Side-chain changes in an antibody Fv against an Erwiniaceae carrier domain

The site on this target, a carrier domain-containing protein from Erwiniaceae, poses a mixed chemical problem. Its helices and loops place carboxylates beside hydrophobic side chains and amides, so a binder must cover nonpolar patches without leaving charged or polar groups stranded. All structures and outcomes below are computational predictions, and none comes from an assay.

Target sequence: MPQQSRTYLQSAIISAVSKVKSLSITGIATESDLVYDLNMDSLELQEMVIMLEEDYGITIQDQDLVEVRTISQLIERWYQRRGMMLSSVE

Starting Fv: VH: EVQLQQSGPELVKPGASVKISCKTSGYTITDYSMYWVKQSLGKSLEWIGGNYRVRGGATYKQFFKGKATLTVDKSSSTAYMELRSLTSEDSAVYYCAREPSPDGENKGFWGQGTSVTVSS VL: DIVMTQSQKFMSTSVGDRVSVTCKSSQNILMNLAWYQQKPGQSPKALIYSASNRVSGVPDHFTGSGSGTDFTLTISNVQSADLAEYFCQQHSSGSVTFGGGTKLEIK

Here is the predicted structure of the unmutated complex.
Amino acid sequence: MPQQSRTYLQSAIISAVSKVKSLSITGIATESDLVYDLNMDSLELQEMVIMLEEDYGITIQDQDLVEVRTISQLIERWYQRRGMMLSSVE
Amino acid sequence: EVQLQQSGPELVKPGASVKISCKTSGYTITDYSMYWVKQSLGKSLEWIGGNYRVRGGATYKQFFKGKATLTVDKSSSTAYMELRSLTSEDSAVYYCAREPSPDGENKGFWGQGTSVTVSS
Amino acid sequence: DIVMTQSQKFMSTSVGDRVSVTCKSSQNILMNLAWYQQKPGQSPKALIYSASNRVSGVPDHFTGSGSGTDFTLTISNVQSADLAEYFCQQHSSGSVTFGGGTKLEIK
Repeated sequence: MPQQSRTYLQSAIISAVSKVKSLSITGIATESDLVYDLNMDSLELQEMVIMLEEDYGITIQDQDLVEVRTISQLIERWYQRRGMMLSSVE
Repeated sequence: EVQLQQSGPELVKPGASVKISCKTSGYTITDYSMYWVKQSLGKSLEWIGGNYRVRGGATYKQFFKGKATLTVDKSSSTAYMELRSLTSEDSAVYYCAREPSPDGENKGFWGQGTSVTVSS
Repeated sequence: DIVMTQSQKFMSTSVGDRVSVTCKSSQNILMNLAWYQQKPGQSPKALIYSASNRVSGVPDHFTGSGSGTDFTLTISNVQSADLAEYFCQQHSSGSVTFGGGTKLEIK
């Protein structure tokens, strides 16, 4: 099973945010603003990134976060990076 | 009332280490992110790093990896920064700081600063 | 690294004036910018977070504006207590960097 599917990526990010902020998963929508809605500061964002890499096998680069506000935007930015570097053949 | 009380000034020799404490009161130390900042005389503020709230451990600016070690003792509500292998370049005022919430509702707080002087 | 530039190192003003302290980032940081005040002999204090959000307890004559790469702290009706150095700070993506500071002097 691909661990990098959109559904897996979304679930992993929501789970990481839930753990870092001690929020219920049901309180986290993909359209939630990581900073304004979820109130994540710079260290909490970095902790999320480390958790995604170590616990979920998802690598988030610094560039993926700088111009991103929502979980949905982070997913789109992550796929854009991979789409530009990967063959369209799966 | 939230307060961050830092340990007093340090006068040390090159090659030594110092451990600066930052005792918190008025809140639970693990509920907010805390980081450390260096301010050398006549220079701007340099972010050193901070402690992860949940996972434990810390992150560091690359320059400070190997120089600084950041820890938190929950039972004493105290954060610590240890600076090792001191040189004159490490002479500065060091601050602990609680980052304000992005929405502005939870304000940030800074310790009063700890002066470290490395005499040759 | 995201470099924060405060091109004005010193500014002189008079009580009652309006001044603007500027800060530029080397890349788009959206609204992830804070402003700090450091009075002589004191630790820094946060004034503005997220570009324009006044931190609780900060007087309303401090106003933050801007987004992207260009940011401004406006001090209207300057008071003698506003004698300080002002720093911008980006707080994007888990990295933190500060501007070089702007010292505000009162004539």

Numbering is sequential along each chain and follows no antibody scheme. Binder residues are labelled heavy or light, and unlabelled residues belong to the target. Each candidate is made from, and compared with, the running best, which is initially the starting Fv.

(1) The first candidate carries heavy Asp103→Asn and light Ser93→Tyr. The CDR-H3 aspartate rests on Asn39 and makes a backbone hydrogen bond to it, while the CDR-L3 serine touches Leu65. The pair is expected to enhance affinity and is carried forward. The asparagine adds a hydrogen bond to Asn39, the tyrosine spreads over Leu45, Gln46, Val49, Asp62 and Leu65, and light Met31 now meets Tyr36. Removing a negative charge near an acidic target and covering more nonpolar surface may both contribute.

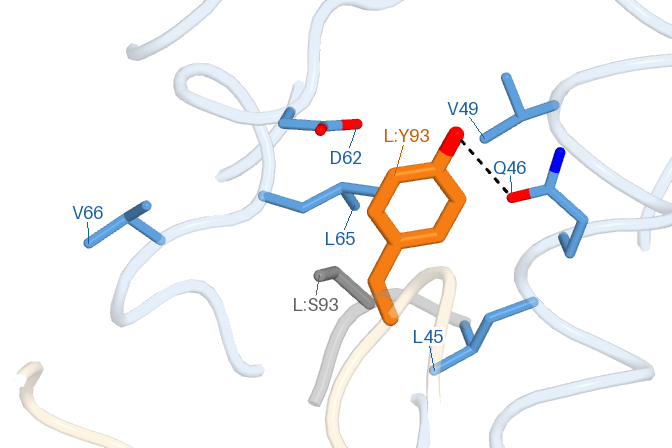
Light Ser93→Tyr near Leu45, Gln46, Val49, Asp62 and Leu65, with the old side chain gray, the new one orange and target residues blue. Dashes in these pictures mark polar contacts in a single prediction; some don't hold up in repeat predictions, and the text doesn't count them.

(2) Light Ser50→Ala/Ser95→Ile replaces a CDR-L2 serine lying against Tyr36 and a CDR-L3 serine with no stable contact. Affinity is expected to rise, and this becomes the running best. The alanine stays on Tyr36, the isoleucine only grazes Ser42 and Asp62, and light Tyr93 loses Gln46, Val49 and Asp62. A methyl group may suit the Tyr36 ring, but the contacts do not readily explain the gain.

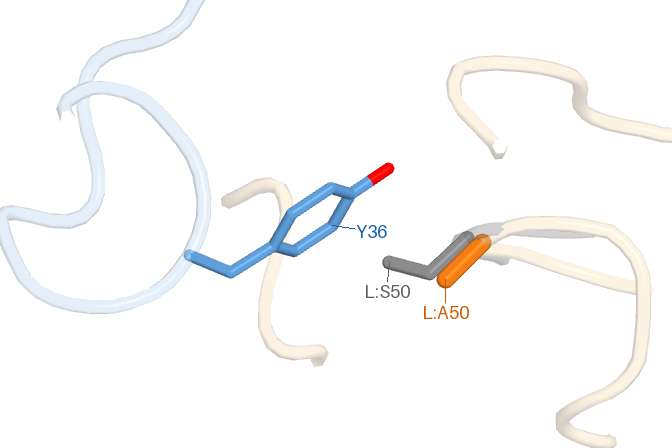
Light Ser50→Ala beside Tyr36.

(3) Heavy Gly50→Asp/Arg55→Lys is combined with light Asn32→Leu/Tyr93→Phe. The CDR-H2 glycine grazes Leu43, and the arginine lies on Glu47 and Met51 while forming salt bridges with Glu54 and Asp55. The CDR-L1 asparagine hydrogen-bonds to Tyr36, and the tyrosine covers Leu65 and Val66. The set is expected to reduce affinity sharply and is dropped. No reliable complex is predicted; a carboxylate beside Leu43 and a lost bond to Tyr36 are both possible causes.

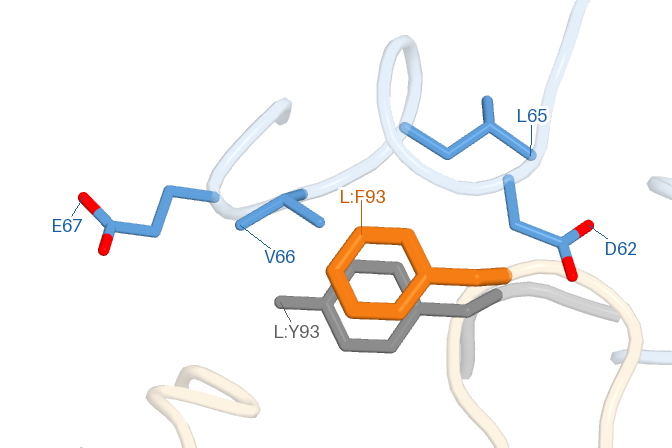
Light Tyr93→Phe, overlaid on the earlier pose, with Asp62, Leu65, Val66 and Glu67.

(4) Heavy Thr59→Leu and light Leu30→Ile alter a CDR-H2 threonine that now just reaches Leu43 and a CDR-L1 leucine resting on Glu67 and Arg69. Together they are expected to enhance affinity, and both are kept. The new leucine packs against Leu43 and Gln46, and the isoleucine retains its predecessor's partners. Light Tyr93 regains Val49 and Gln46, hydrogen-bonding to the latter, although heavy Glu99 loses its bonds to Ser42. Fuller cover of the helix around Leu43 is a plausible reason.

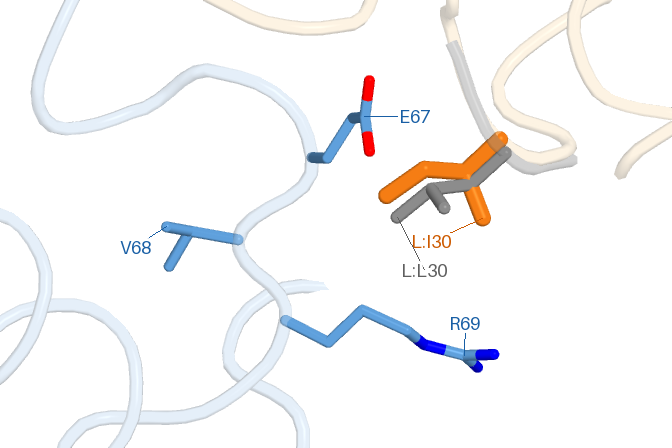
Light Leu30→Ile beside Glu67, Val68 and Arg69.

(5) Heavy Tyr52→Phe/Leu59→Tyr accompanies light His91→Tyr/Val96→Ile. The CDR-H2 tyrosine lies across Gln46, Glu47 and Ile50, the leucine contacts Leu43 and Gln46, and both CDR-L3 residues skim Ser42. Enhanced affinity is expected, making this the running best. The phenylalanine keeps the same neighbours without a hydroxyl, and heavy Tyr59 holds only Gln46. Light Tyr91 hydrogen-bonds to Tyr36, light Ile96 packs against Ser42, and heavy Glu99 recovers its Ser42 bonds. These gains may outweigh light Tyr93 losing Leu45 and Gln46, though no change is tested alone.

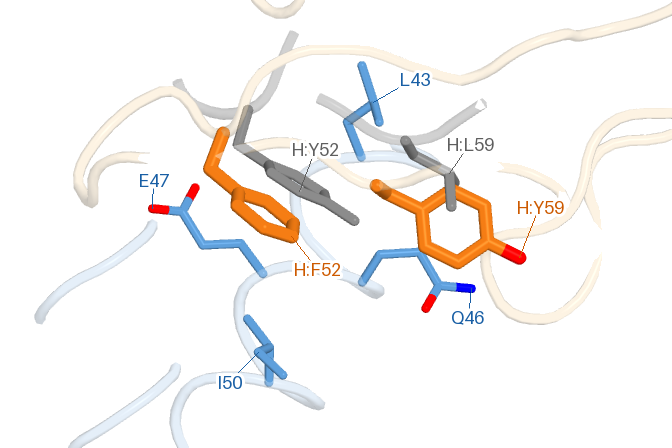
Heavy Tyr52→Phe/Leu59→Tyr with Leu43, Gln46, Glu47 and Ile50.

(6) Heavy Phe52→Arg/Tyr59→Phe exchanges the ring over Gln46, Glu47 and Ile50 and the ring on Gln46. The candidate is expected to reduce affinity greatly and is set aside. The arginine forms salt bridges with Glu47 and Glu54 but leaves Gln46 and Ile50, which heavy Phe59 now touches along with Leu43 and Glu47. Heavy Arg55 loses its packing on Glu47, suggesting that a further arginine competes with its neighbours and poorly replaces a flat ring.

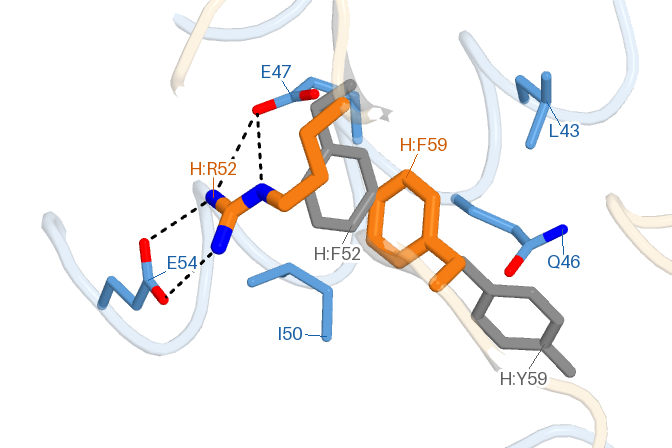
Heavy Phe52→Arg/Tyr59→Phe with Leu43, Gln46, Glu47, Ile50 and Glu54.

(7) Heavy Gly50→Arg/Arg53→Ser changes the glycine near Leu43 and a CDR-H2 arginine that pairs with Glu44, hydrogen-bonds to the Val20 backbone and sits close to Lys21. A large loss of affinity is expected, so neither is kept. The binding mode becomes uncertain. Serine cannot replace the salt bridge, and the relocated arginine may lack room.

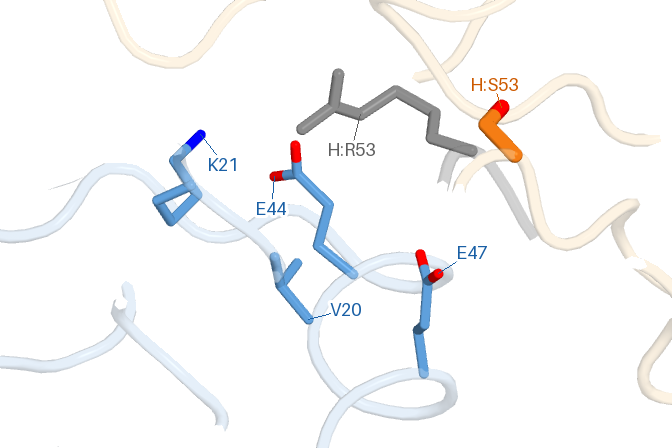
Heavy Arg53→Ser, overlaid on the earlier pose, with Val20, Lys21, Glu44 and Glu47.

(8) Next come heavy Tyr35→Phe/Gly50→Thr/Asn103→Pro and light Ile30→Met. The CDR-H1 tyrosine and the glycine brush Leu43, the asparagine bonds to Asn39, and the isoleucine touches Arg69. This combination is expected to reduce affinity markedly and is discarded. The complex cannot be modelled with confidence. Proline lacks both a backbone NH and a side-chain amide to offer Asn39, and threonine may crowd the glycine's site.

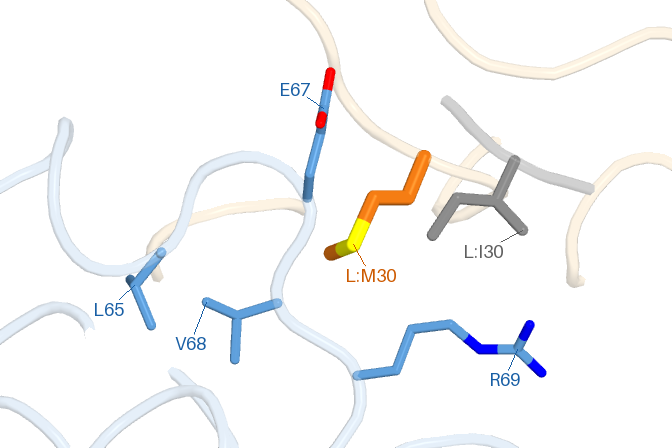
Light Ile30→Met near Leu65, Glu67, Val68 and Arg69.

(9) Heavy Gly50→Lys and light Gly94→Gln add side chains next to Leu43 and at a CDR-L3 position whose backbone bonds to Gln46. Expected affinity falls steeply, and the running best stands. No dependable pose emerges, perhaps because these glycines allow a close approach to the helix that long side chains obstruct.

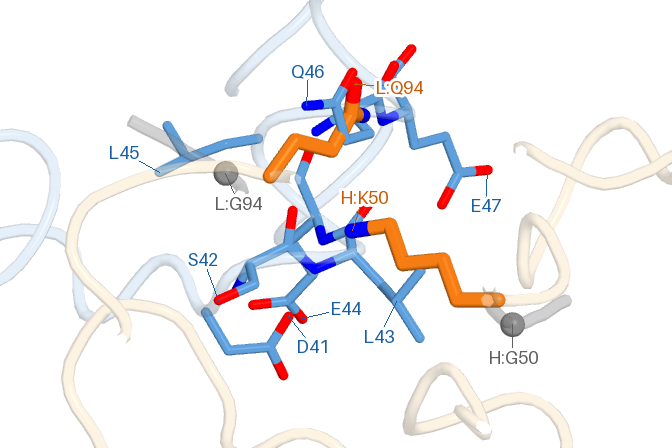
Light Gly94→Gln and heavy Gly50→Lys, overlaid on the earlier pose, along Asp41 to Glu47.

(10) Heavy Tyr35→Glu/Asn103→Tyr replaces the ring skimming Leu43 and the amide bonded to Asn39. The pair is expected to reduce affinity substantially and is not retained. The glutamate packs against Leu43 but lies near Asp41, the new tyrosine touches Asn39 without hydrogen bonding, and heavy Pro102 loses Asn39 and Met40. Charge repulsion and a looser CDR-H3 probably both count.

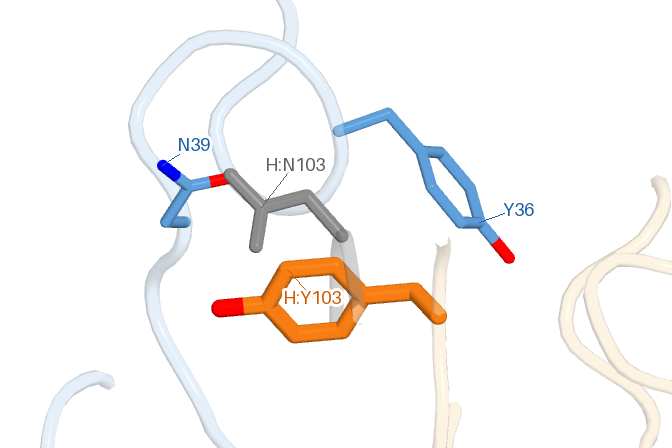
Heavy Asn103→Tyr beside Tyr36 and Asn39.

(11) Heavy Gly50→Trp/Val54→Trp/Pro102→Gln is joined by light Tyr93→Ile. The glycine borders Leu43, the CDR-H2 valine meets Val20 and Glu47, the CDR-H3 proline nestles against Val35, Tyr36, Asn39, Met40 and Asp41, and the tyrosine rests on Leu65. Much weaker affinity is expected, and the set is dropped. No binding mode is reliably predicted. The tryptophans may be too bulky, and glutamine gives up the proline's compact, rigid fit.

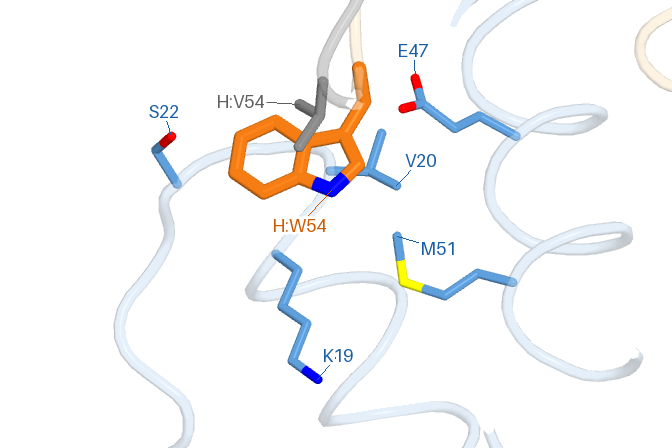
Heavy Val54→Trp, overlaid on the earlier pose, near Lys19, Val20, Glu47 and Met51.

(12) Heavy Tyr59→Phe and light Gly94→Glu alter two partners of Gln46, one through packing and the other through a backbone bond. They are expected to reduce affinity severely and are set aside. The Fv finds no well-defined position. Since candidate 6 retains a pose with heavy Phe59, the glutamate's bulk and charge are the likelier cause of that uncertainty.

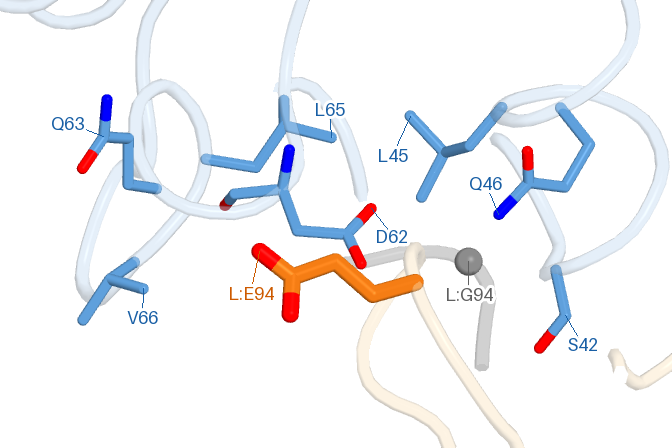
Light Gly94→Glu, overlaid on the earlier pose, near Ser42, Leu45, Gln46, Asp62 and Leu65.

(13) Heavy Arg55→Trp and light Gly94→Ala replace the arginine paired with Glu54 and Asp55 and the glycine bonded to Gln46. The expected result is a large reduction in affinity, so the running best is unchanged. Tryptophan covers Glu47, Ile50, Met51, Glu54 and Asp55 but makes no salt bridge, and alanine touches Gln46 without the backbone bond. Heavy Val54 also loses Val20. Broader packing apparently does not repay the lost polar interactions.

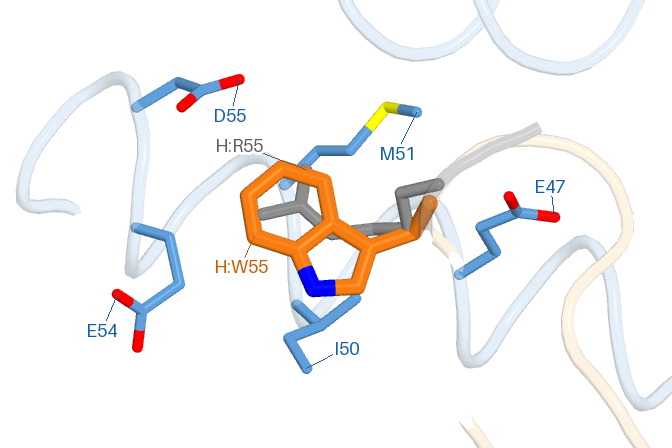
Heavy Arg55→Trp with Glu47, Ile50, Met51, Glu54 and Asp55.

(14) Heavy Tyr35→Asp/Asn103→Gly is paired with light Ile30→Pro/Tyr93→Arg, changing residues that touch Leu43, Asn39, Arg69 and Leu65, respectively. The changes are expected to reduce affinity considerably and are discarded. The aspartate only brushes Leu43, the glycine keeps just the backbone bond to Asn39, and the proline has no lasting contact. The arginine reaches Leu65 and Val66 and gains a backbone bond to Gln46, but light Met31 loses its packing on Tyr36. Several small losses probably accumulate.

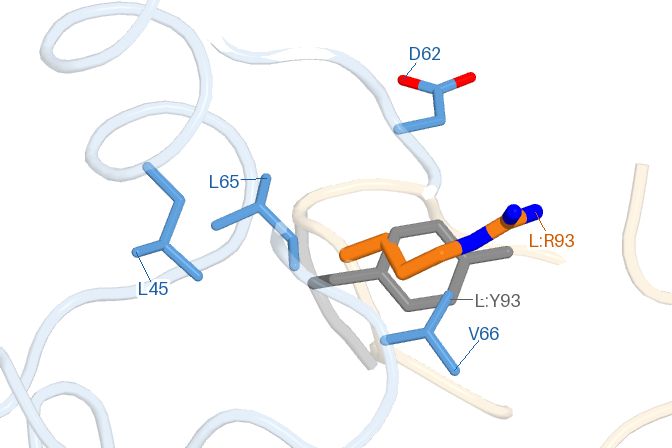
Light Tyr93→Arg with Leu45, Asp62, Leu65 and Val66.

(15) Heavy Arg55→Glu/Tyr59→Arg changes the partner of Glu54 and Asp55 and the ring on Gln46. Affinity is expected to drop heavily, and neither is adopted. No trustworthy complex is obtained. The charge reversal would face two target carboxylates, and an arginine elsewhere in the loop seemingly cannot compensate.

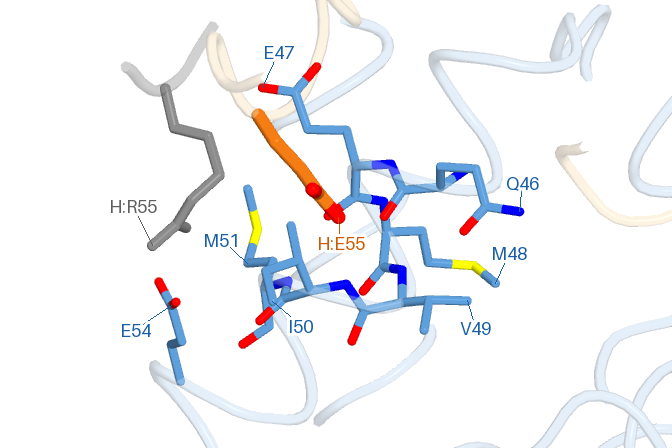
Heavy Arg55→Glu, overlaid on the earlier pose, near Glu47, Ile50, Met51 and Glu54.

(16) Heavy Tyr59→Thr/Pro102→Asp/Asn103→Asp comes with light Asn32→Ser. The original residues contact Gln46, the loop from Val35 to Asp41, Asn39 and Tyr36, respectively. This candidate is expected to reduce affinity strongly and is dropped. Its pose is unresolved. Heavy Thr59 and heavy Asp103 both occur in the starting complex, so suspicion falls more on the aspartate replacing proline beside Asp41, or on the shortened partner of Tyr36.

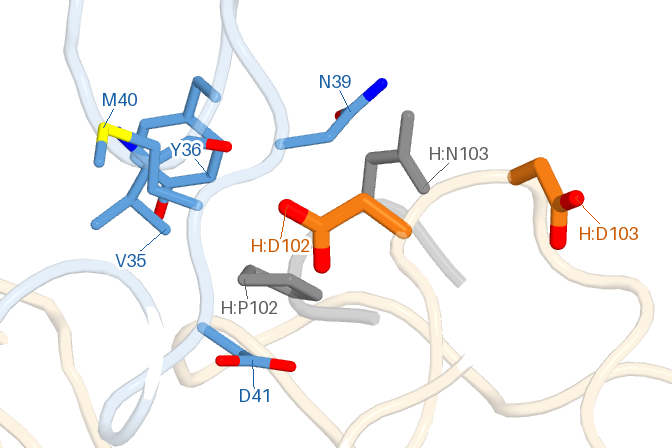
Heavy Pro102→Asp/Asn103→Asp with Val35, Tyr36, Asn39, Met40 and Asp41.

(17) Heavy Tyr35→Val and light Gly94→Ser modify the slight contact with Leu43 and the backbone bond to Gln46. They are expected to reduce affinity and are not kept. The valine and heavy Tyr59 both pack against Leu43, and the serine hydrogen-bonds to Gln46, but heavy Glu99 loses its hold on Ser42. That loss may outweigh the local gains.

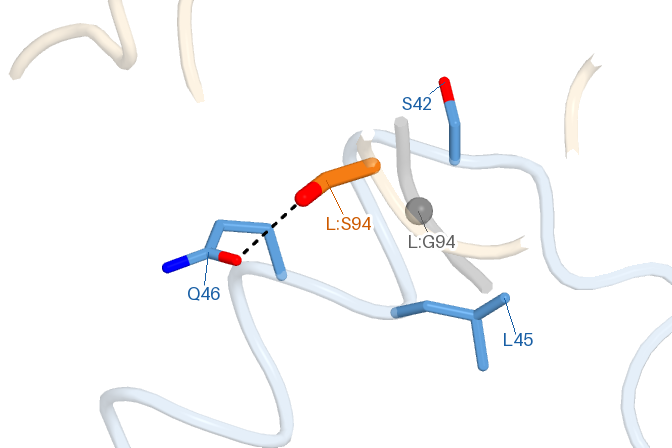
Light Gly94→Ser with Ser42, Leu45 and Gln46.

(18) Heavy Arg53→Asp and light Ile95→Ala replace the arginine engaging Glu44 and Val20 and an isoleucine that grazes Ser42 and Gln46. A major loss of affinity is expected, and the running best remains. No convincing pose is found. Aspartate would probably be repelled by Glu44 and Glu47, whatever it might gain from Lys21.

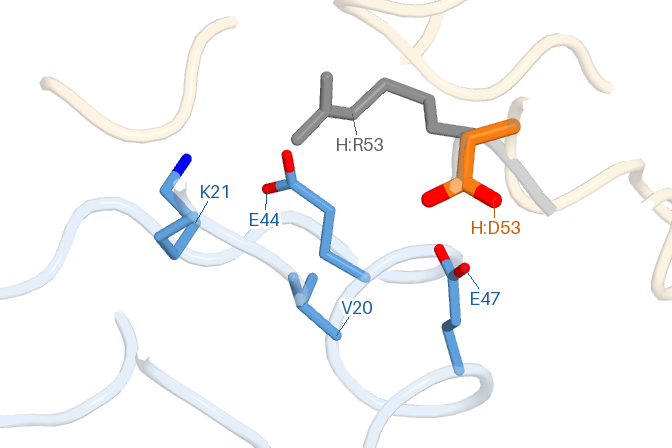
Heavy Arg53→Asp, overlaid on the earlier pose, with Val20, Lys21, Glu44 and Glu47.

The best design overall is candidate 5, which carries heavy Tyr52→Phe/Thr59→Tyr/Asp103→Asn and light Leu30→Ile/Ser50→Ala/His91→Tyr/Ser93→Tyr/Ser95→Ile/Val96→Ile. Its interface is modelled with confidence, and its expected affinity is far above that of the starting Fv.

Final Fv: VH: EVQLQQSGPELVKPGASVKISCKTSGYTITDYSMYWVKQSLGKSLEWIGGNFRVRGGAYYKQFFKGKATLTVDKSSSTAYMELRSLTSEDSAVYYCAREPSPNGENKGFWGQGTSVTVSS VL: DIVMTQSQKFMSTSVGDRVSVTCKSSQNIIMNLAWYQQKPGQSPKALIYAASNRVSGVPDHFTGSGSGTDFTLTISNVQSADLAEYFCQQYSYGIITFGGGTKLEIK

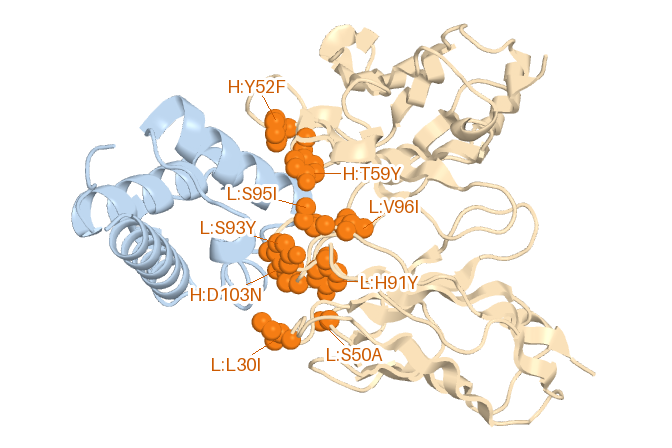
The whole final complex, with the target pale blue, the binder pale orange and side chains that differ from the start as orange spheres.

Because every candidate combines changes, the preferences at single positions are inferences. Against the acidic helix, the predictions favor arginine at heavy 53 for Glu44 and at heavy 55 for Glu54 and Asp55, with aromatic rings at heavy 52 and 59 over Gln46 and, for the former, Ile50. Heavy Ser33, Trp47 and Glu99 hold the stretch from Asp41 to Leu43. At the neighbouring loop, the predictions favor a compact proline at heavy 102 and a neutral amide at heavy 103 for Asn39. Tyr36 is best served by hydrogen bonds from light Asn32 and Tyr91 and nonpolar contact from light Met31 and Ala50, while light Tyr93 covers Leu65 and light Ile96 meets Ser42.

The predictions disfavor adding side chains at heavy Gly50 or light Gly94, replacing heavy Tyr35 despite its slight contact, introducing carboxylates near the target's acidic residues, and trading established salt bridges for bulk. Extra positive charge is not sufficient either: the favored designs keep the existing arginines on their partners and improve the neutral contacts around them.